# Sequence changes in a minibinder against UPF0122 protein BcerKBAB4_3669

The target is UPF0122 protein BcerKBAB4_3669 from *Bacillus mycoides*.

Target sequence: MLEKTTRMNYLFDFYQSLLTQKQRSYMSLYYLDDLSLGEIAEEFDVSRQAVYDNIKRTEAMLEEYEDKLVLLQKFQERQRLVAKLKQLLSEEEHVNEEMKQVVEAIEKLD

Starting binder sequence: SPSDSPYSVAAGLGKGPVENILLVYQNIREAEAAGDELPEDLKDSKDKIVAYLKENVKDSPEKQARFDEIEQ

The two are predicted to dock like this:
């Protein structure tokens, strides 16, 4: 389970190429640089409410993109399967070095 | 390059169900109508989406109609 902020960071990282410049700027400042809504509003000379509304719409769009394209879920499932495979290999008495190297190579592709 | 990742938007745009790609396209068109600036990589994504949709809605009158509606 991911915390909301951590989830939004992942979704932004995966989907920011589907966002407008303003959406990217607000999300980056808010989630990555930890600026407050008031600080962002001052930076762009807009109301706090306008920044809040944009961020909330962008959050909803990121969730919608994940619902349809599933990039984060696929990434997490692959990570889970690799971890499970590593666990199973650690339980085997005679795991050769090549098997370990293949699993590690798969993990590093991410 | 982020566009080369198997977890990138570019990798997902050419392979998904047409219905899901139509949704993505609709969101981009709504942003354009609102006057938002579209960065270059978003413009590139839009072009790939349009090319994909043109080839993949032909066999469904319903999907073709939805694509045409979004184009307007």
């Amino acid at each position: 389970m991911l915390e909301k902020t951590t989830r939004m960071n992942y979704l932004f990282d995966f989907y920011q190429s589907l966002l407008t410049q303003k959406q990217r700027s607000y999300m980056s400042l808010y989630y990555l640089d930890d600026l407050s809504l008031g600080e962002i509003a001052e930076e762009f000379d807009v109301s706090r409410q306008a920044v809040y509304d944009n961020i909330k719409r962008t959050e909803a769009m990121l969730e919608e993109y994940e619902d349809k394209l599933v990039l984060l879920q696929k990434f997490q499932e692959r990570q889970r399967l690799v971890a499970k495979l590593k666990q199973l290999l650690s339980e085997e008495e005679h795991v050769n070095e090549e098997m370990k190297q293949v699993v590690e190579a798969i993990e590093k592709l991410d | 390059s982020p566009s080369d990742s198997p977890y990138s938007v570019a990798a997902g745009l050419g392979k998904g169900p047409v219905e899901n790609i139509l949704l993505v396209y609709q969101n981009i068109r709504e942003a354009e109508a609102a006057g938002d600036e579209l960065p270059e990589d978003l413009k590139d994504s839009k072009d790939k989406i349009v090319a994909y949709l043109k080839e993949n809605v032909k066999d469904s009158p319903e999907k073709q109609a939805r694509f045409d509606e979004i184009e307007q």

Every structure and every binding outcome described here is computed from modelled complexes of the two chains; none has been measured.

## 1. V9->M

With V9->M, the binder is expected to bind less tightly than the parent, here the starting design. V9 lies in the binder's first helix, where it packs against target Y15 and L18. The variant's complex is not modelled with confidence, so the contacts of M9 cannot be read. Methionine is also nonpolar but longer and more flexible, and the space beside Y15 and L18 may suit the compact valine better. The starting design remains the parent.

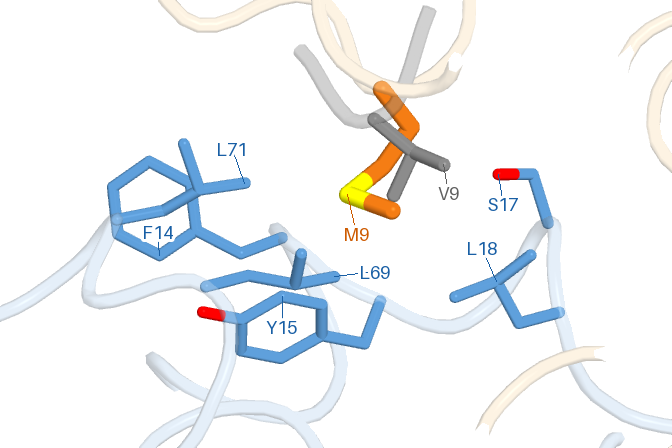
Close-up of V9->M beside target residues F14, Y15, S17, L18, L69 and L71, with the old side chain in gray, the new one in orange and the target in blue. These views use one predicted model apiece and draw its polar contacts as dashes; the description keeps to bonds found in a majority of the models.

## 2. L23->I

Carrying L23->I, the binder is predicted to attach to the target more firmly. Position 23 is in the second helix, where L23 packs on target E64 and K68. I23 keeps only the K68 contact, while L42, in the third helix, newly packs on target S17. The side chain stays nonpolar and of the same size, so the gain probably reflects a small resettling rather than new chemistry at this position. I23 is carried forward into the new parent.

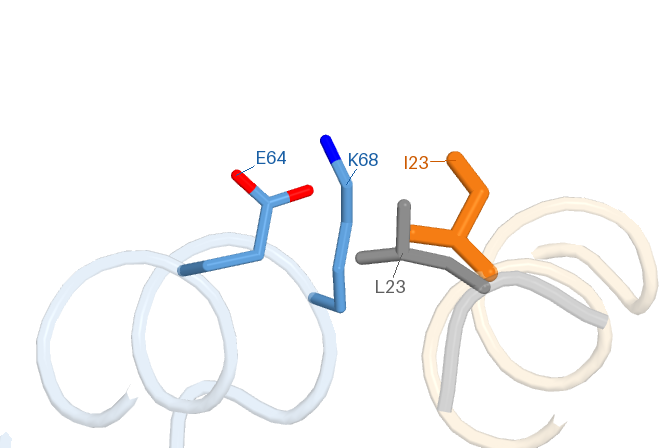
Close-up of L23->I beside target residues E64 and K68.

## 3. N20->V

N20->V likely makes the binder, relative to the parent, a much looser binder. N20 sits in the second helix, packing on target K68 while its side chain hydrogen-bonds to that residue's backbone. The variant has no reliable modelled placement on the target. Valine's side chain cannot form hydrogen bonds, so the loss of that polar link is a plausible cause. The parent keeps N20.

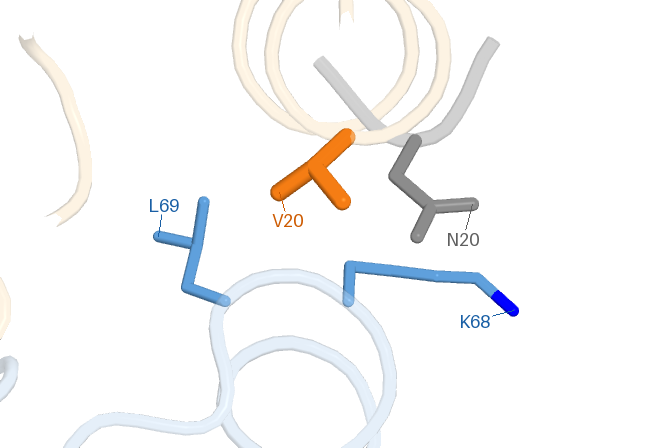
Close-up of N20->V, the variant laid onto the earlier design's pose, with target residues K68 and L69.

## 4. I28->L

For the binder carrying I28->L, the association with the target is predicted to be strongly disfavored relative to the parent. I28, in the second helix, only grazes target L18 and Y65. Leucine has the same size and polarity, yet the model no longer places the binder with confidence. So slight a contact does not explain so large a predicted loss. I28 stays.

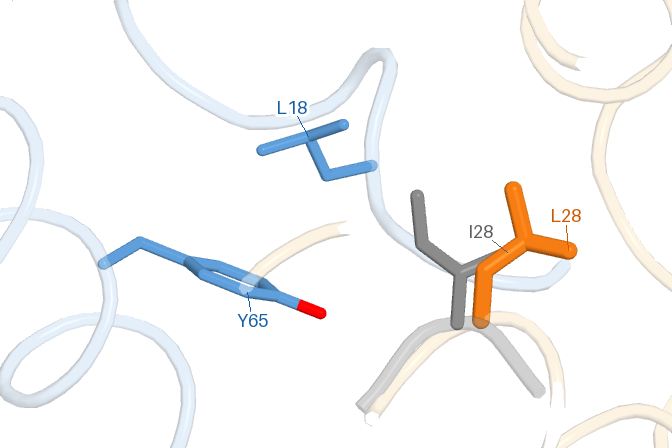
Close-up of I28->L, the variant laid onto the earlier design's pose, with target residues L18 and Y65.

## 5. V24->Y

With V24->Y, the binder is expected to bind much less tightly. V24 is well buried in the interface: from the second helix it packs on target L18, Y65, K68 and L69. No trustworthy pose emerges for the variant. Tyrosine is far larger than valine, and a site already filled by a small side chain probably has no room for it. The parent retains V24.

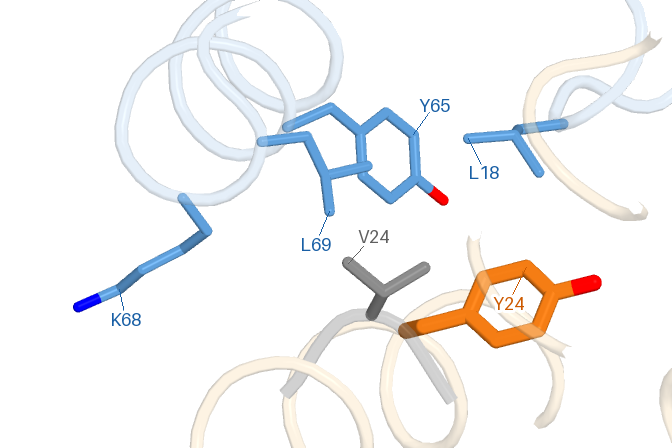
Close-up of V24->Y beside target residues L18, Y65, K68 and L69.

## 6. P39->D

Carrying P39->D, the binder is predicted to attach to the target with about equal firmness. P39 lies in the loop before the third helix and packs on target T20, Q21 and R24. D39 replaces that packing with a salt bridge to R24, a natural pairing of opposite charges. Elsewhere, Y7 loses its hydrogen bond to target R78, and E37 loses both its backbone pairing and its packing with Q21. These losses may offset the new salt bridge. The change is not adopted.

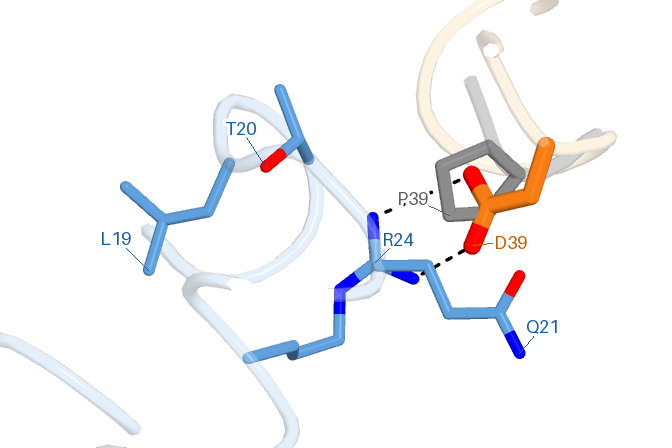
Close-up of P39->D beside target residues L19, T20, Q21 and R24.

## 7. Y7->K

Y7->K likely makes the binder, relative to the parent, a looser binder. Y7, in the loop before the first helix, packs on target F14, F75, R78 and D110 and hydrogen-bonds to the last two. K7 retains only the packing on F14. Lysine has no aromatic ring to lay against the phenylalanines, and its positive charge is a poor match for R78. Y7 is kept.

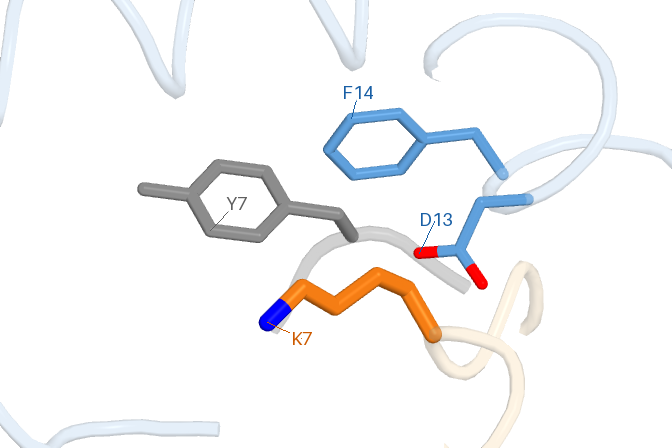
Close-up of Y7->K, the old binder laid onto the new pose, with target residues D13 and F14.

## 8. A31->G

For the binder carrying A31->G, the association with the target is predicted to be favored over the parent. Residue 31, in the second helix, only brushes target T20 both before and after the change. The differences lie elsewhere: I23 now also packs on E64, N27 packs on M61, and D36 forms a salt bridge with K22. In exchange, Y7 loses its hydrogen bond to R78 and L42 its packing on S17. The smaller glycine may let the binder settle slightly differently, though its own contacts do not show this. G31 enters the new parent.

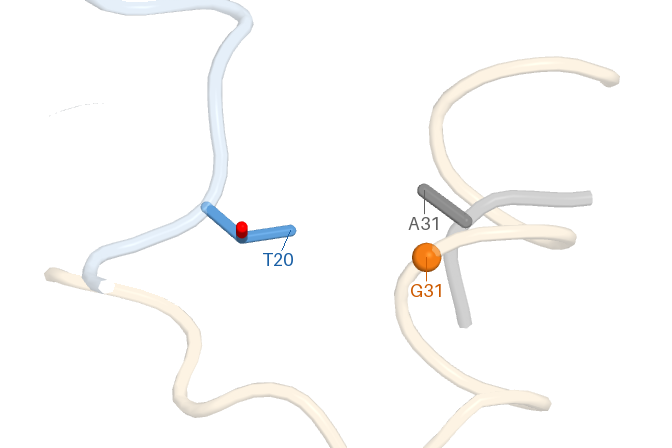
Close-up of A31->G beside target residue T20.

## 9. P2->N + D36->Y + D41->Y

With P2->N + D36->Y + D41->Y, the binder is expected to bind much less tightly. P2, in the loop near the start of the chain, has no steady contact with the target. D36, in the loop before the third helix, packs on and hydrogen-bonds to target T20 and forms a salt bridge with K22; D41, in the third helix, packs on S17 and pairs with R24. The variant cannot be placed confidently. Both tyrosines remove a negative charge that faces a basic target residue, a likely source of trouble, but the three changes cannot be separated. None is kept.

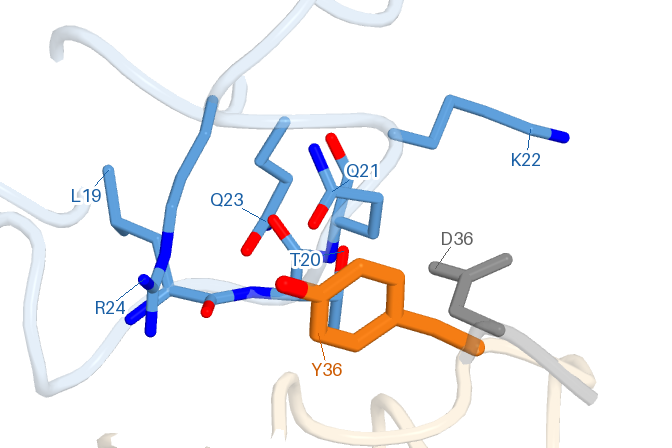
Close-up of D36->Y, the variant laid onto the earlier design's pose, with target residues L19, T20, Q21, K22, Q23 and R24.

## 10. L13->R + I23->N + E37->F

Carrying L13->R + I23->N + E37->F, the binder is predicted to attach to the target much less firmly. L13, in the first helix, lightly touches target L69; I23 packs on E64 and K68; E37, in the loop, packs on Q21 and pairs with it backbone to backbone. The model gives no dependable placement for the variant. Two nonpolar side chains become polar or charged, which may weaken the greasy part of the interface, but no single change can be blamed. The parent is unchanged.

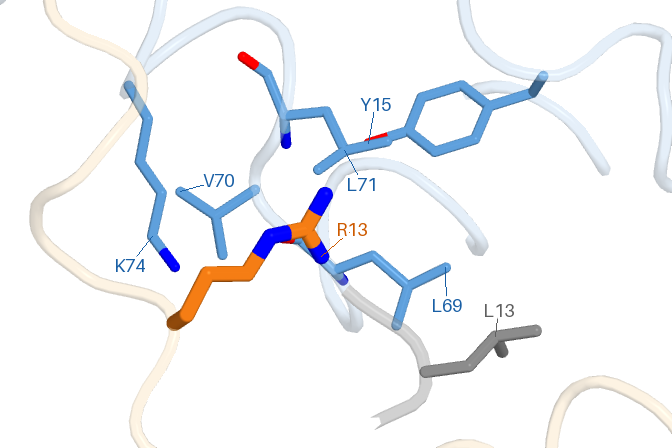
Close-up of L13->R, the variant laid onto the earlier design's pose, with target residues Y15, L69, V70, L71 and K74.

## 11. G12->L + I23->L + E37->V

G12->L + I23->L + E37->V likely makes the binder, relative to the parent, a tighter binder. In the first helix, G12 barely meets target L69, whereas L12 packs on L71. In the second, L23 packs on M61, E64 and Y65, where I23 touched E64 and K68. V37 keeps the backbone pairing with Q21 but not the packing. L13 now packs on L18 and L69, and the side chain of N27 hydrogen-bonds to the backbone of L18. Y7 loses K74 and R78, and N20 its hydrogen bond to K68. Added nonpolar surface probably helps, though the credit cannot be divided. All three changes are carried forward.

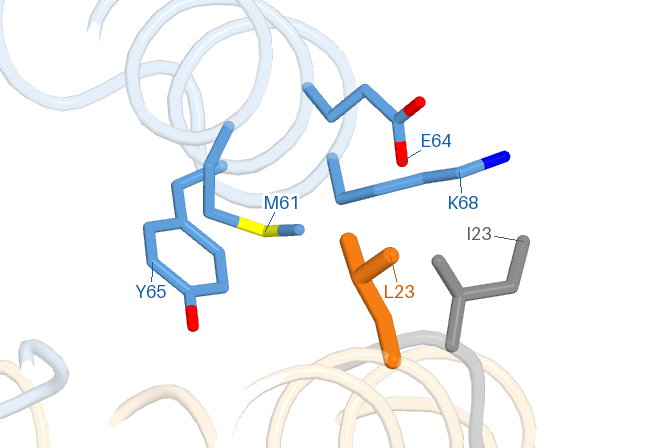
Close-up of I23->L beside target residues M61, E64, Y65 and K68.

## 12. P17->G + N20->V + D44->E + K63->Y

For the binder carrying P17->G + N20->V + D44->E + K63->Y, the association with the target is predicted to be favored over the parent. Residues 17 (loop), 44 (third helix) and 63 (fourth helix) have no steady target contact before or after. N20 packs on target K68; V20 packs on K68 and L69. Y7 gains packing on F14 and L71 and a hydrogen bond from its backbone to S17, while V9 and L13 lose L18, and L12 loses L71. N20 had already given up its hydrogen bond in this parent, which may be why valine is tolerated here and not in the earlier single change. The four effects remain entangled, and all four changes are kept.

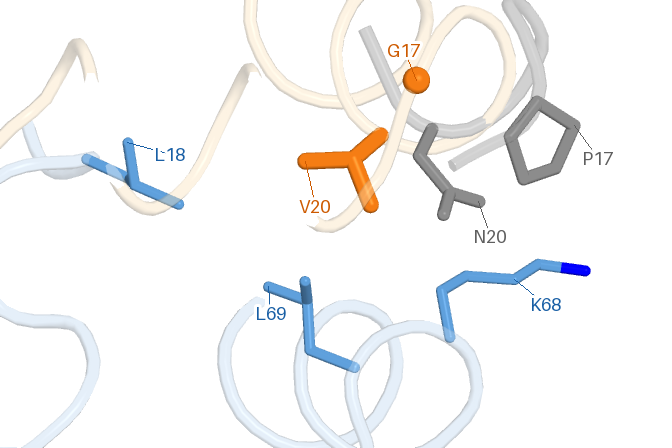
Close-up of N20->V and P17->G beside target residues L18, K68 and L69.

## 13. Y7->D + L12->V + L13->K + K15->R

With Y7->D + L12->V + L13->K + K15->R, the binder is expected to bind much less tightly. Y7 packs on target F14 and L71, with a backbone hydrogen bond to S17; D7 has no steady contact. In the first helix, L12 packs on Y15 and L18, but V12 reaches only L18. L13's light touch on L18 vanishes with K13, and R15 grazes L69 and L71 just as K15 does. V9 and V37 also lose packing, on S17 and Q21. Less nonpolar and aromatic surface fits the predicted loss, without singling out one change. The parent stands.

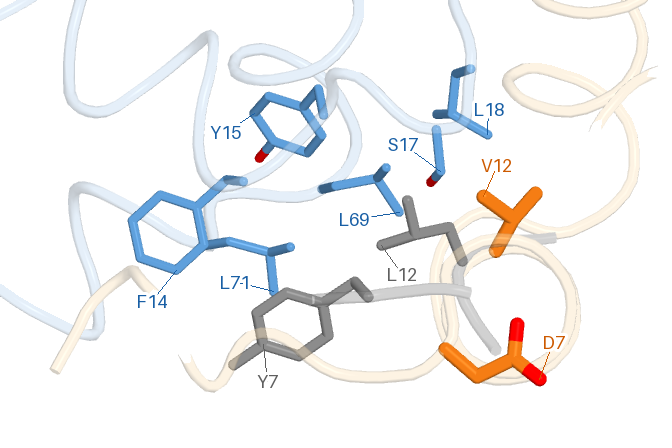
Close-up of L12->V and Y7->D beside target residues F14, Y15, S17, L18, L69 and L71.

## 14. L42->H

Carrying L42->H, the binder is predicted to attach to the target much less firmly. L42, in the third helix, packs on target L18. H42 instead hydrogen-bonds through its side chain to the backbone of S17. L38 loses its packing on T20, and D41 its salt bridge with R24. One polar contact apparently does not repay the lost nonpolar packing and charge pairing. L42 remains.

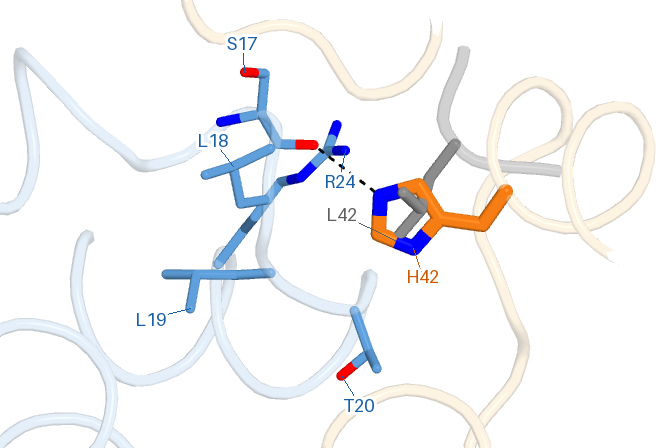
Close-up of L42->H beside target residues S17, L18, L19, T20 and R24.

## 15. S5->D

S5->D likely makes the binder, relative to the parent, neither appreciably tighter nor looser. S5, in the loop before the first helix, merely skims target D13 and F14, and D5 makes no steady contact. With so little at stake, a near-neutral result is unsurprising. The parent keeps S5.

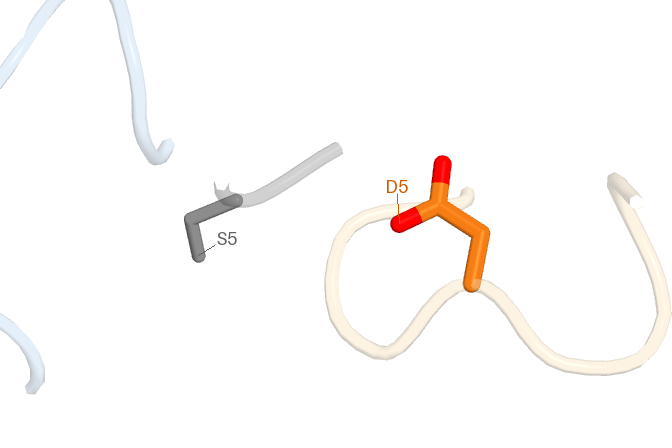
Close-up of S5->D, the old binder laid onto the new pose, with no target residue close enough to be drawn.

## 16. P2->S

For the binder carrying P2->S, the association with the target is predicted to be about on par with the parent. Neither P2 nor S2, in the loop near the start of the chain, has a steady target contact, which fits the small effect. The change is not adopted.

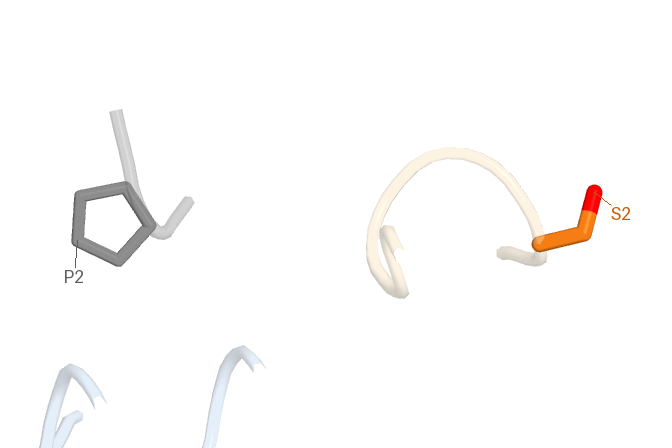
Close-up of P2->S, the old binder laid onto the new pose, with no target residue close enough to be drawn.

## 17. E30->R

With E30->R, the binder is expected to bind about as tightly as the parent. E30, in the second helix, forms a salt bridge with target R57. R30 barely touches that residue, as expected of two positive charges, and N27 loses its hydrogen bond to R57. L23 gains packing on M61, which may compensate in part, but the contacts alone would suggest a cost. E30 is retained.

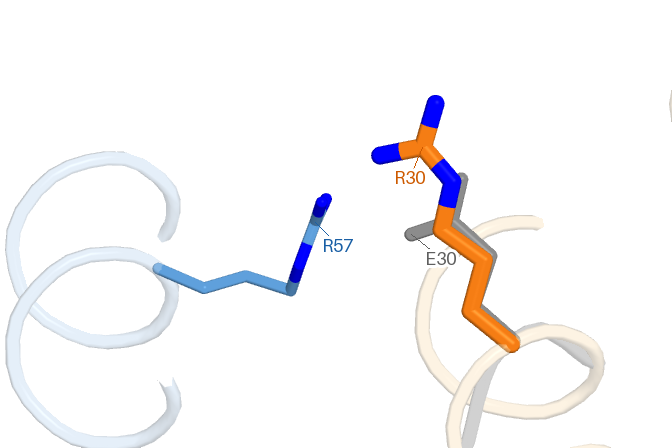
Close-up of E30->R beside target residue R57.

## 18. D36->V

Carrying D36->V, the binder is predicted to attach to the target much less firmly. From its loop, D36 packs on target T20 and K22 and hydrogen-bonds to T20 and to the backbone of K22. The variant's pose is too uncertain to interpret. Valine has neither the charge nor the hydrogen-bonding ability of aspartate's side chain, which probably accounts for the loss. D36 stays.

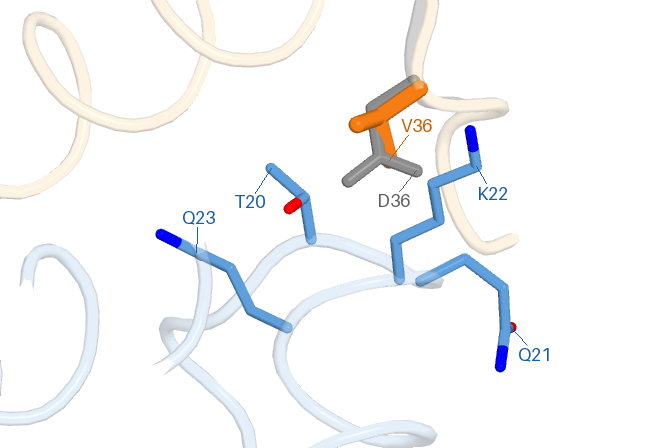
Close-up of D36->V, the variant laid onto the earlier design's pose, with target residues T20, Q21, K22 and Q23.

## 19. G17->S + V37->E + K43->F

G17->S + V37->E + K43->F likely makes the binder, relative to the parent, a looser binder. Residues 17 (loop) and 43 (third helix) lack steady target contact in either form. E37 preserves the backbone pairing with target Q21 but loses V37's packing on it. D41 also loses its salt bridge with R24, while S5 gains packing on Q16. The lost contacts fit the prediction, but the responsible change cannot be identified. The parent is retained.

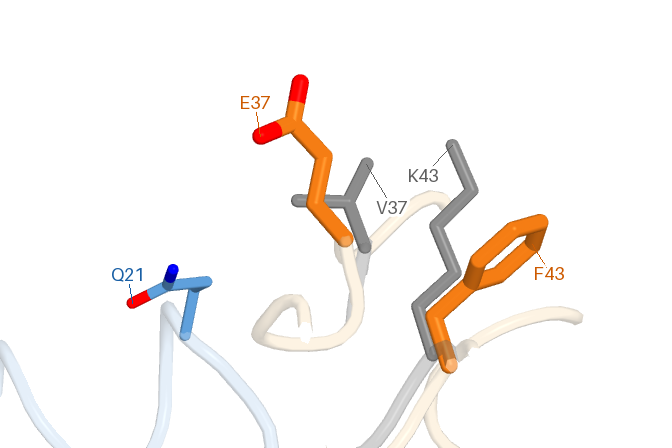
Close-up of V37->E and K43->F beside target residue Q21.

## The final design

The best design is the variant from section 12, predicted to bind far more tightly than the starting design.

Final binder sequence: SPSDSPYSVAALLGKGGVEVILLVYQNIREGEAAGDVLPEDLKESKDKIVAYLKENVKDSPEYQARFDEIEQ

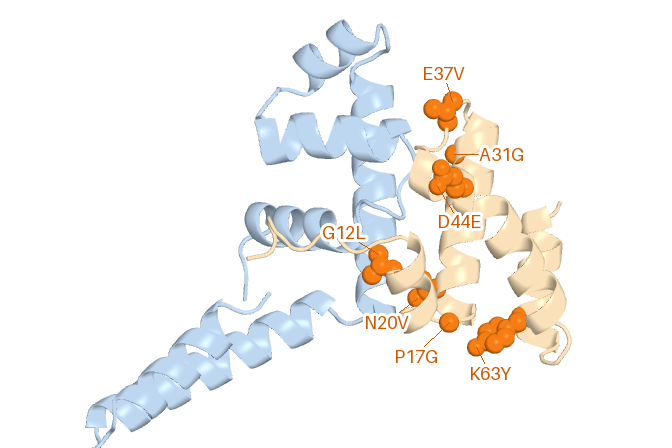
The whole final complex, with the target in pale blue, the binder in pale orange and the side chains that differ from the start shown as orange spheres.

## What this target wants from a binder

The predictions favor a nonpolar core facing target L18, Y65 and L69. Positions 9 and 24 call for compact valine: methionine at 9 and tyrosine at 24 are each predicted to be worse. Position 42 needs leucine, not histidine. Leucine and isoleucine both serve at 23. Leucine at 12 belongs to a favored combination, and polar replacements at 13 appear only in disfavored ones, so those two lessons are less certain. Position 28 favors isoleucine over leucine for reasons the contacts do not reveal.

Around this core, position 7 wants an aromatic side chain near F14; lysine is predicted to be worse. Position 36 wants aspartate, beside T20 and K22. Aspartate at 41 pairs with R24, but its replacement was tried only in combination. At 37, the backbone pairing with Q21 survives both valine and glutamate, with valine in the best design.

Position 20 depends on context: valine is strongly disfavored in one parent, yet part of a favored combination in a later one. Positions 2, 5, 30 and 39 tolerate the single changes tried, so they offer little leverage. Above all, the predictions advise against oversized side chains in the core and against giving up the acidic group at position 36.